# Designing a minibinder for a Planctomycetia peptidase M15C domain-containing protein

Target sequence: MPLYSETSKRRLYECHVDLQKIFFEVIKYYDCMILVGERNEEEQRIAFENDYSKKKYPESKHNIKPSLATDAVPWFKDVPHIRWDDMKKFYEFGGFVQAIAKTLGIEIIWGGNWDRDQELDDQKFYDLAHFELA

Starting binder: DLLKKFNFNDEELAFFEKFEKMLSTPRGKRLIAHIIMMFRDGESFYEKIIKIVKDHMSKFKGLDPNNPKDVVKFAQILTELLIEEMGSEFFQ

Modelled complex:
């Protein structure tokens, strides 16, 4: 049974309790790493300047305290631990997180459902890892 | 640029100029920025990235900036180096 690292727990504890409930349930069945919880003003400015985020501070739900968003990715025991080219795994994970949230009665928005643009380009990795409260 | 801050010798400079093309592709740029933001809490991470790549140049040897698979491989190697550098708690 997978467990969060101390870094992932710290980042998840930066998030709203509803996100915590979801992701502490998810980890019981699906190994993953929490990559981002809160982003402060400078972090969001850097993210915007480097095309990681299309939002300026304080427009991102990561900018709220506690954070209304978290980024999480599937985690593999074998190297490479994060597989940036495994789009099927990212979609599988997104679906699983949404199902867990629904069983807990918590409404979320998964970045993989954004824009409904069927032909996503270089925005895809950010969107697929992103989960936020509705 | 940031490359001038690191006082590179000729071999190092040639190496980093080759990878500048990789970082300038749409996929490469977003993958690197994505990695930076996932592993940092609030300051420019580019200097740390450059130092890590410089210290492990042999691991990036042979990657072709014009090959999309090599751009992903670059990101995979960098991600693993960052996991190792940022703490064993990622493995426990």
């Amino acid at each position: 049974m997978p467990l969060y690292s101390e870094t992932s727990k710290r980042r998840l504890y930066e998030c709203h309790v509803d996100l915590q409930k979801i992701f502490f349930e998810v980890i019981k069945y699906y190994d993953c790493m929490i990559l981002v919880g809160e982003r402060n003003e400078e972090e969001q400015r850097i993210a915007f300047e480097n095309d990681y985020s299309k939002k300026k501070y304080p427009e991102s739900k990561h900018n709220i305290k506690p954070s209304l968003a978290t980024d999480a990715v599937p985690w593999f025991k074998d190297v490479p631990h994060i597989r940036w080219d495994d789009m099927k795994k990212f979609y599988e994970f997104g679906g699983f997180v949404q199902a867990i949230a629904k069983t807990l009665g918590i409404e979320i928005i998964w970045g993989g459902n954004w824009d409904r643009d069927q032909e996503l380009d270089d925005q895809k990795f950010y969107d697929l890892a992103h989960f936020e409260l509705a | 640029d940031l490359l001038k801050k690191f006082n590179f010798n000729d071999e190092e400079l040639a190496f980093f100029e080759k990878f500048e093309k990789m970082l300038s592709t749409p996929r490469g740029k977003r993958l690197i920025a994505h990695i930076i933001m996932m592993f940092r809490d609030g300051e420019s991470f580019y200097e740390k990235i450059i130092k890590i790549v410089k210290d492990h140049m042999s691991k990036f040897k042979g990657l072709d900036p014009n090959n999309p698979k090599d751009v992903v491989k670059f990101a995979q190697i960098l991600t693993e180096l960052l996991i190792e550098e940022m703490g064993s708690e990622f493995f426990q």

All structures and effects described here are model predictions, and none has been checked by experiment.

## F39Y, S44N, E80D and F90S

What comes of three loop replacements and a shorter acid in helix 4? The set is predicted to be damaging, and the starting binder remains the incumbent. Binder E80 originally lies against target V79, P80 and H81, while binder F90 covers target M33. Serine may be too small for that hydrophobic contact, but the design has no reliable placement to confirm a cause.

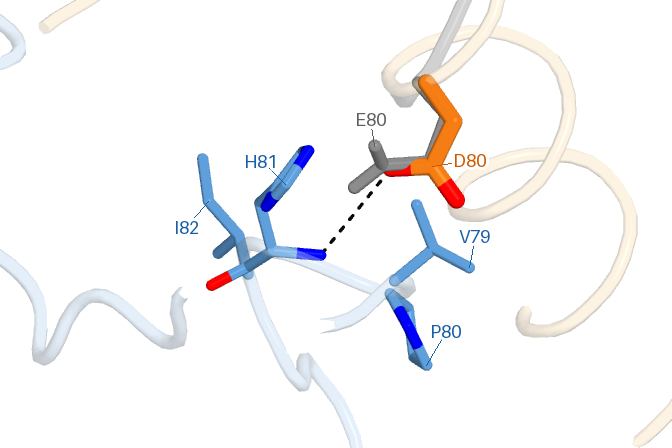
E80D near target V79, P80, H81 and I82, with the old side chain gray, the new one orange and target residues blue. Only one of the repeated predictions is pictured each time, with dashes for its possible hydrogen bonds; the text follows the consensus of the predictions, so the two can differ.

## R30S and H34L

How does helix 2 fare with a small polar residue and an aliphatic one? This pair is predicted to be advantageous and forms the new incumbent. Binder R30 reached target D122 and Q123, whereas S30 meets target Y126 and makes a backbone hydrogen bond with target N50. Binder L34 keeps the histidine's contacts with target Y52 and W84, and binder Q76 gains hydrogen bonds to the backbone of target I82 and W84. Leucine plausibly suits these aromatic neighbors, though neither replacement is tried alone.

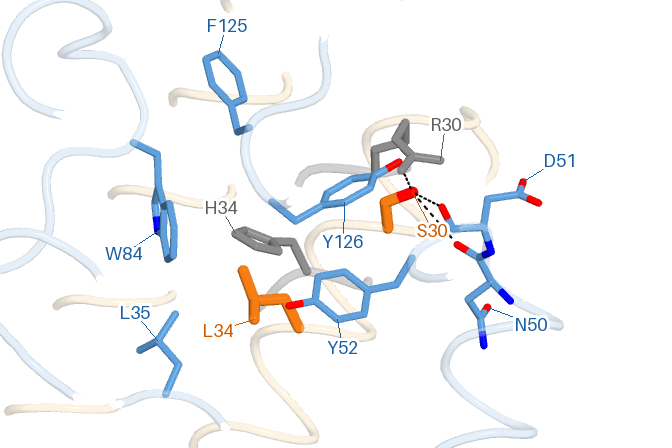
R30S and H34L among target N50, Y52, W84, F125 and Y126.

## P26L, A75E and Q92F

What happens with replacements in helix 2, helix 4 and the tail? The prediction is severely damaging. Binder P26 had no lasting contact, and A75 and Q92 only grazed target W84 and E6, respectively. A charge beside the tryptophan could be costly, but the design cannot be placed with confidence, and the old contacts explain little.

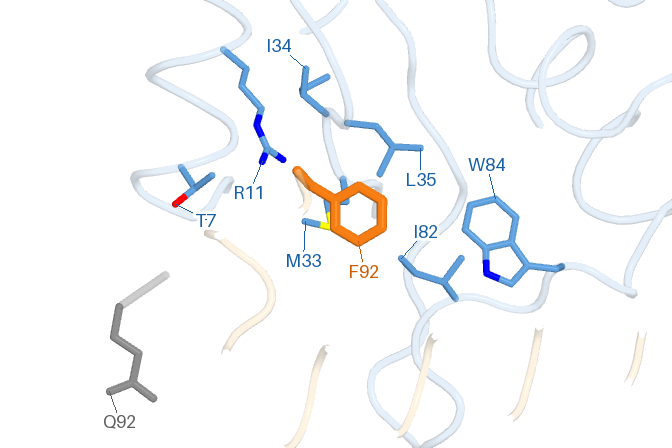
Q92F, overlaid on the earlier design's pose, with target T7, R11, M33 and W84.

## L34K, A75T and F90M

Can the binder take lysine in helix 2, threonine in helix 4 and methionine in the tail? Together they are predicted to be very damaging. Binder L34 rested against target Y52 and W84, while A75 and F90 made only glancing contacts. No dependable complex emerges. The cost of burying lysine's charge among aromatic rings is one possible reason.

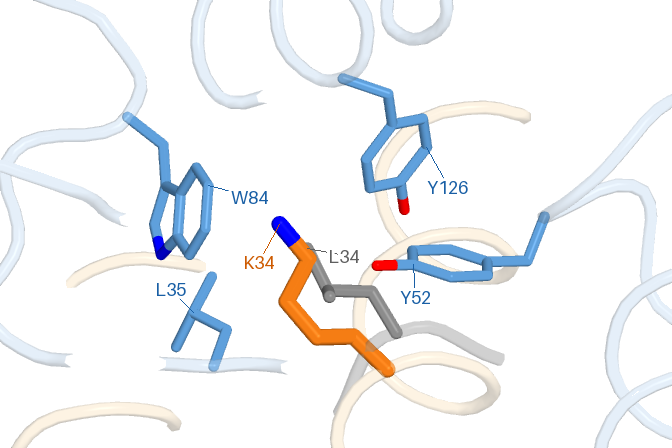
L34K beside target L35, Y52, W84 and Y126.

## R40P and F91Y

What do a loop proline and a tail tyrosine do? They are predicted to be tolerated, with no real change, so the incumbent stays. Binder P40 gives up arginine's salt bridges to target E14 and E43, but also escapes the nearby positive charges of target R10 and R11. Binder Y91 finds target H81, and Q92 finds target W75. These gains and losses may cancel.

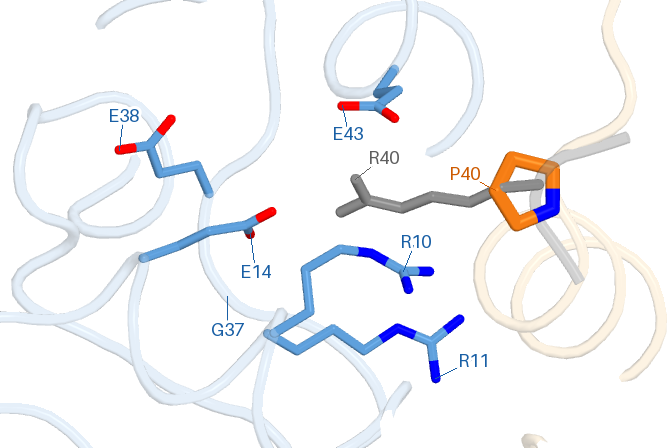
R40P with target R10, R11, E14, E38 and E43.

## Q76D and E80Y

How does helix 4 respond to an aspartate and a tyrosine? A heavily damaging effect is predicted. In the incumbent, binder Q76 hydrogen-bonds to the backbone of target I82 and W84, and binder E80 to that of H81 and I82. Aspartate is shorter than glutamine and lacks its donor group, so it may fail to grip this target loop. The new design's position is too uncertain to tell.

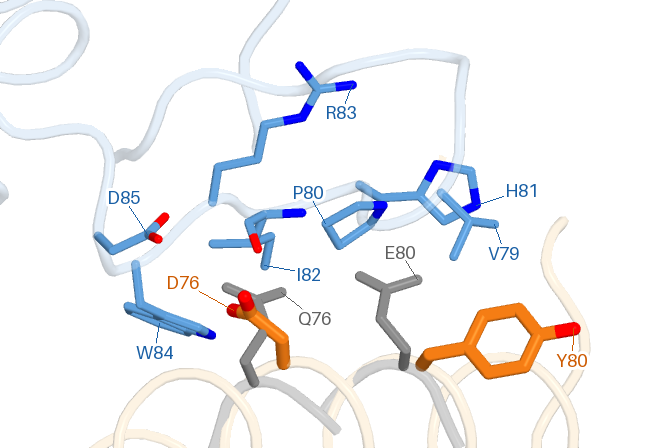
Q76D and E80Y along the target stretch from V79 to D85.

## P26A, L34Y, E80M and F91Y

What follows from two tyrosines, an alanine and a methionine? The combination is predicted to be tolerated but no better, and is not kept. Binder Y34 retains target Y52 and W84, adds L35 and Y126, and hydrogen-bonds to target D71, so this pocket appears to have room for a ring. Binder M80 touches target V79 but loses glutamate's hydrogen bonds. Binder Y91 meets target W75 and H81, while A26 just brushes target D122.

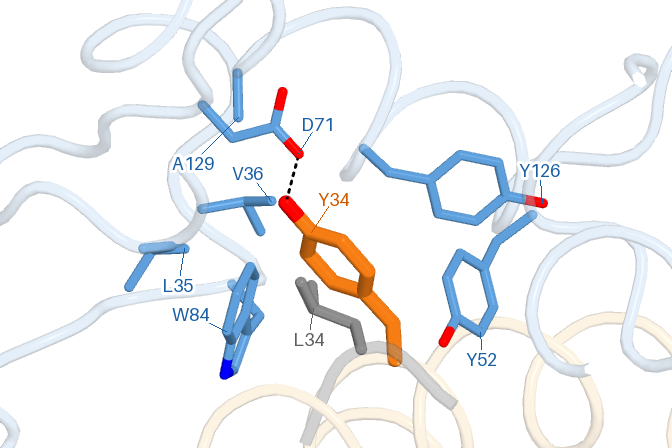
L34Y among target L35, Y52, D71, W84 and Y126.

## M38Q, Q76W and E80V

What if helix 2 gains an amide and helix 4 gains two hydrophobic residues? The design is predicted to suffer a strongly damaging effect and has no trustworthy placement. Binder M38 had nestled against target L35 and W84, a greasy surface that probably suits glutamine less. Neither W76 nor V80 is likely to reproduce the old hydrogen bonds to the target backbone. Any of these losses could contribute.

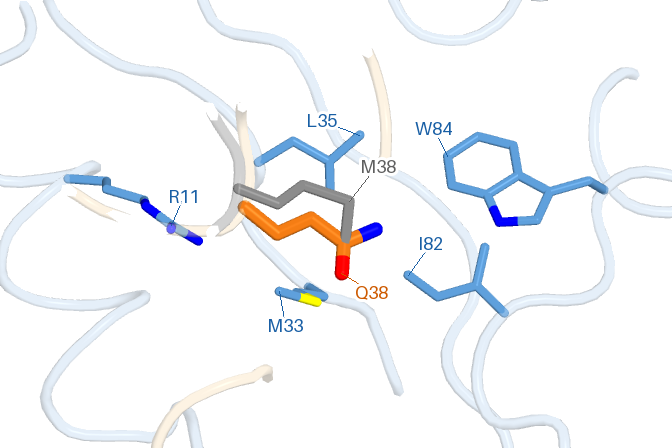
M38Q near target R11, M33, L35, I82 and W84.

## A33G, M37N, F91I and Q92N

How do smaller residues in helix 2 and the tail perform? Predicted to be advantageous, all four pass into the incumbent. Binder Q92 scarcely reached the target, but N92 lies against target Y4 and W75 and hydrogen-bonds to target D31 and the backbone of S5 and C32. Binder I91 also meets target W75. In helix 2, G33 loses target N50, and N37 trades target R39, A47 and Y52 for V36. A better anchored tail may explain the gain, although the credit is shared.

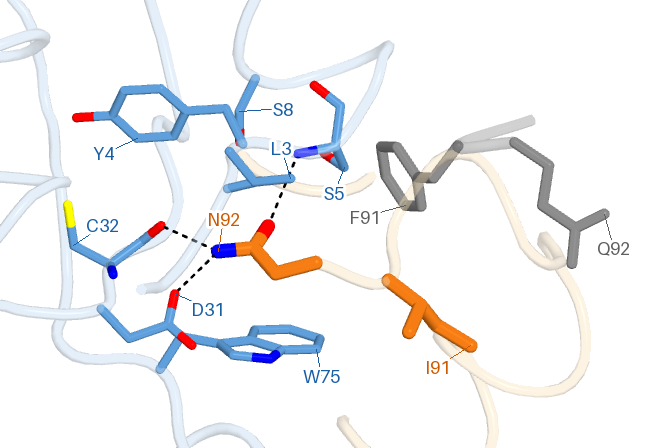
Q92N and F91I with target Y4, S5, D31, C32 and W75, the old binder overlaid on the new pose.

## V72N and F90Y

What is the effect of added polarity in helix 4 and the tail? It is predicted to be damaging. Binder V72 sat against target W84 and D85, which N72 only skims. Binder Y90 keeps phenylalanine's contacts with target T7 and M33. The looser fit at 72 is the more visible suspect, since a polar amide is a poor substitute for valine beside a tryptophan.

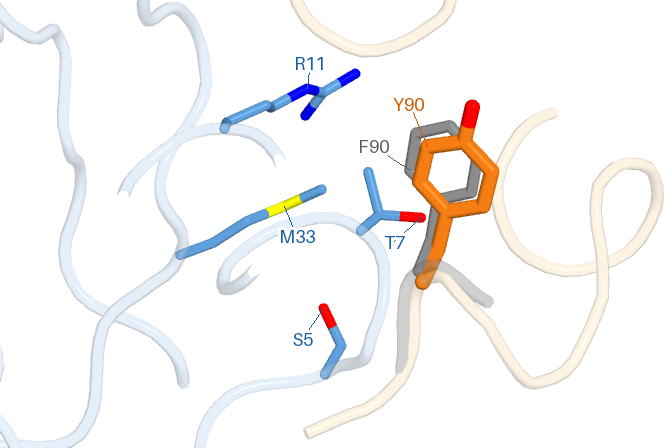
F90Y beside target S5, T7, R11 and M33.

## R27E, R40K and Y46D

How does the binder handle a rearrangement of its charges? These replacements are predicted to be tolerated, without a gain, and the incumbent stands. Binder E27 touches target L120 instead of D121 and F125. Binder K40 preserves the salt bridge to target E43, as another positive residue can. In helix 3, D46 loses tyrosine's faint contacts with target N50 and Y52, suggesting that this position contributes little.

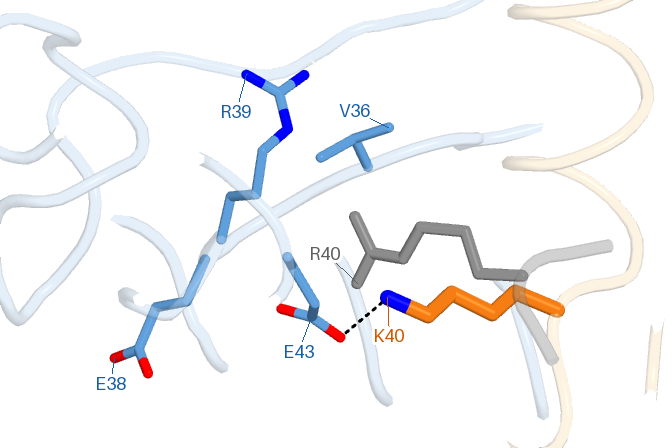
R40K with target V36, E38, R39 and E43.

## V72A, I83G, E89D and F90M

What does trimming side chains in helix 4 and the tail bring? The result is predicted to be highly damaging. Binder A72 loses target W84, and G83 leaves target W75 and H81 altogether. Binder D89 lacks the old backbone hydrogen bonds to target S5 and T7, while M90 shifts from target T7 and M33 to W75 and H81. Lost hydrophobic contact is a likely cause, and glycine may also weaken the helix.

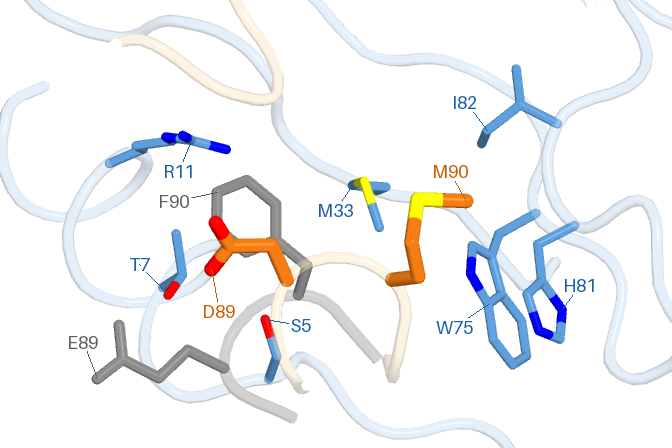
F90M and E89D with target S5, T7, M33, W75 and H81.

## F6V, L31I, A75M and F90L

What happens when hydrophobic residues are exchanged for others? The set is predicted to be advantageous and is carried forward. Binder L90 retains target T7 and M33, I31 keeps target W84 but loses F125, M75 still only grazes W84, and V6 stays off the interface. Elsewhere, binder R40 gains a salt bridge to target E14 and binder T79 meets target W84, while binder M38 loses some contacts. These mixed shifts offer no clear explanation.

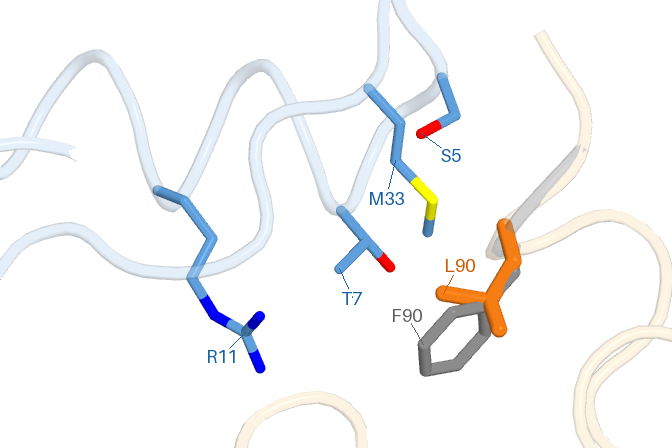
F90L near target S5, T7, R11 and M33.

## R40K, Q76R, I83Q and E89K

How do three basic residues and a glutamine fare? They are predicted to be severely damaging, leaving no credible model of the complex. R40K was tolerated earlier, so suspicion falls on the others. Binder R76 may not fit where glutamine bonded to the target backbone, and Q83 puts an amide where isoleucine met target W75, H81 and I82. Binder K89 reverses a charge beside target S5 and T7.

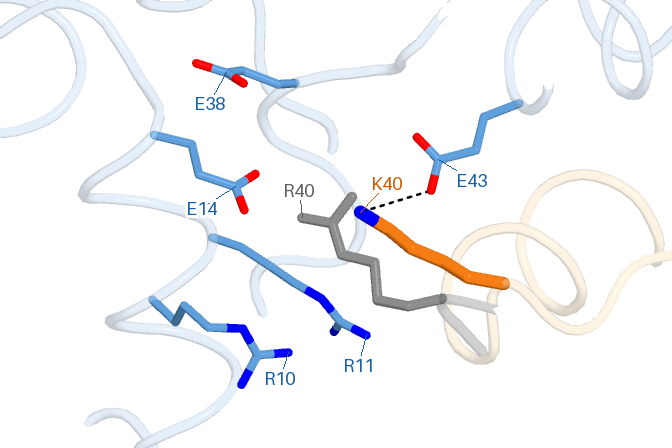
R40K among target R10, R11, E14, E38 and E43.

## P68E and I83L

What do glutamate and leucine change in helix 4? The pair is predicted to be tolerated, level with the incumbent, and is not adopted. Binder E68 comes only fleetingly near target D121. Binder L83 loses target I82 but holds W75 and H81, suggesting that either aliphatic shape can serve against these rings.

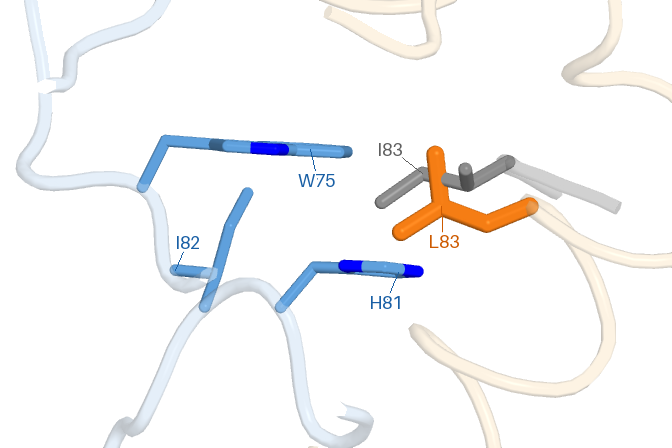
I83L beside target W75, H81 and I82.

## Y46I, I83K and E89A

What about isoleucine in helix 3, lysine in helix 4 and alanine in the tail? The predicted effect is very damaging, and the binder's position becomes uncertain. Binder I46 cannot make tyrosine's hydrogen bond to target Y52, though a design with D46 was tolerated. Binder E89 bonded through its backbone, which alanine could in principle do too. That makes K83, a charge facing target W75 and I82, the likeliest cause.

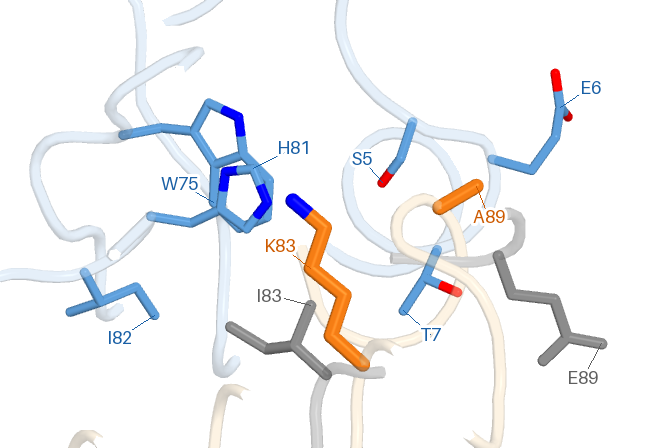
I83K and E89A, overlaid on the earlier design's pose, with target S5, T7, W75, H81 and I82.

## R27N, V72I and E80D

How do asparagine in helix 2 and two conservative replacements in helix 4 work out? They are predicted to be advantageous and give the new incumbent. Binder I72 keeps target W84 and D85 and extends to F125, which binder N27 touches more lightly than arginine did. Binder D80 stays against target V79 and P80 but loses glutamate's hydrogen bonds, so those appear dispensable, and E80D may not have caused the first design's setback. Fuller hydrophobic contact at 72 plausibly helps, though it is not isolated.

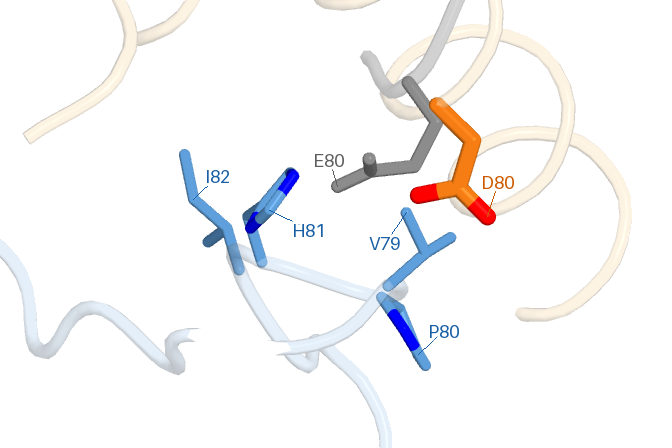
E80D with target V79, P80, H81 and I82.

## The resulting design

This last incumbent is the best overall. It is predicted to be far better than the starting binder, and its interface is modelled with confidence.

Final binder: DLLKKVNFNDEELAFFEKFEKMLSTPNGKSIIGLIINMFRDGESFYEKIIKIVKDHMSKFKGLDPNNPKDVIKFMQILTDLLIEEMGSELIN

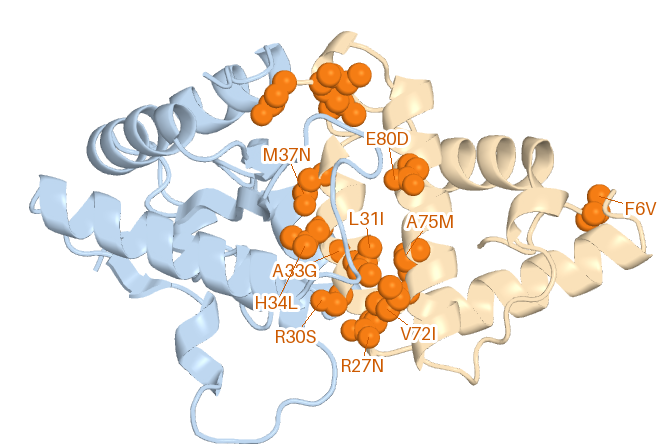
The whole final complex, with the target pale blue, the binder pale orange and side chains that differ from the start as orange spheres.

## What this target wants from a binder

The predictions favor hydrophobic side chains around target W84 and its neighbors L35, Y52 and F125. Binder I31, L34, I35 and M38 in helix 2 supply them, together with I72 in helix 4. Tyrosine also fits at 34, and the small S30 hydrogen-bonds to the backbone of target F125 and Y126.

Along the target loop from V79 to W84, the models favor glutamine at binder 76 for backbone hydrogen bonds, with T79 bonding to target W84 and an acid at 80. Binder 83 suits isoleucine or leucine against target W75 and H81.

In the tail, the favored arrangement has E89 bonding to target T7, L90 against target M33, I91 against target W75, and N92 bonding to target D31 and nearby backbone. Binder K29 and R40 add salt bridges to target D51 and to E14 and E43, respectively, though position 40 accepts other residues.

The predictions argue against lysine at binder 34, glutamine at 38, alanine or asparagine at 72, replacing Q76, and glycine or polar residues at 83. Every change at 89 also fares badly, but always alongside an unfavorable residue at 83. Because all replacements come in groups, each of these preferences remains an inference.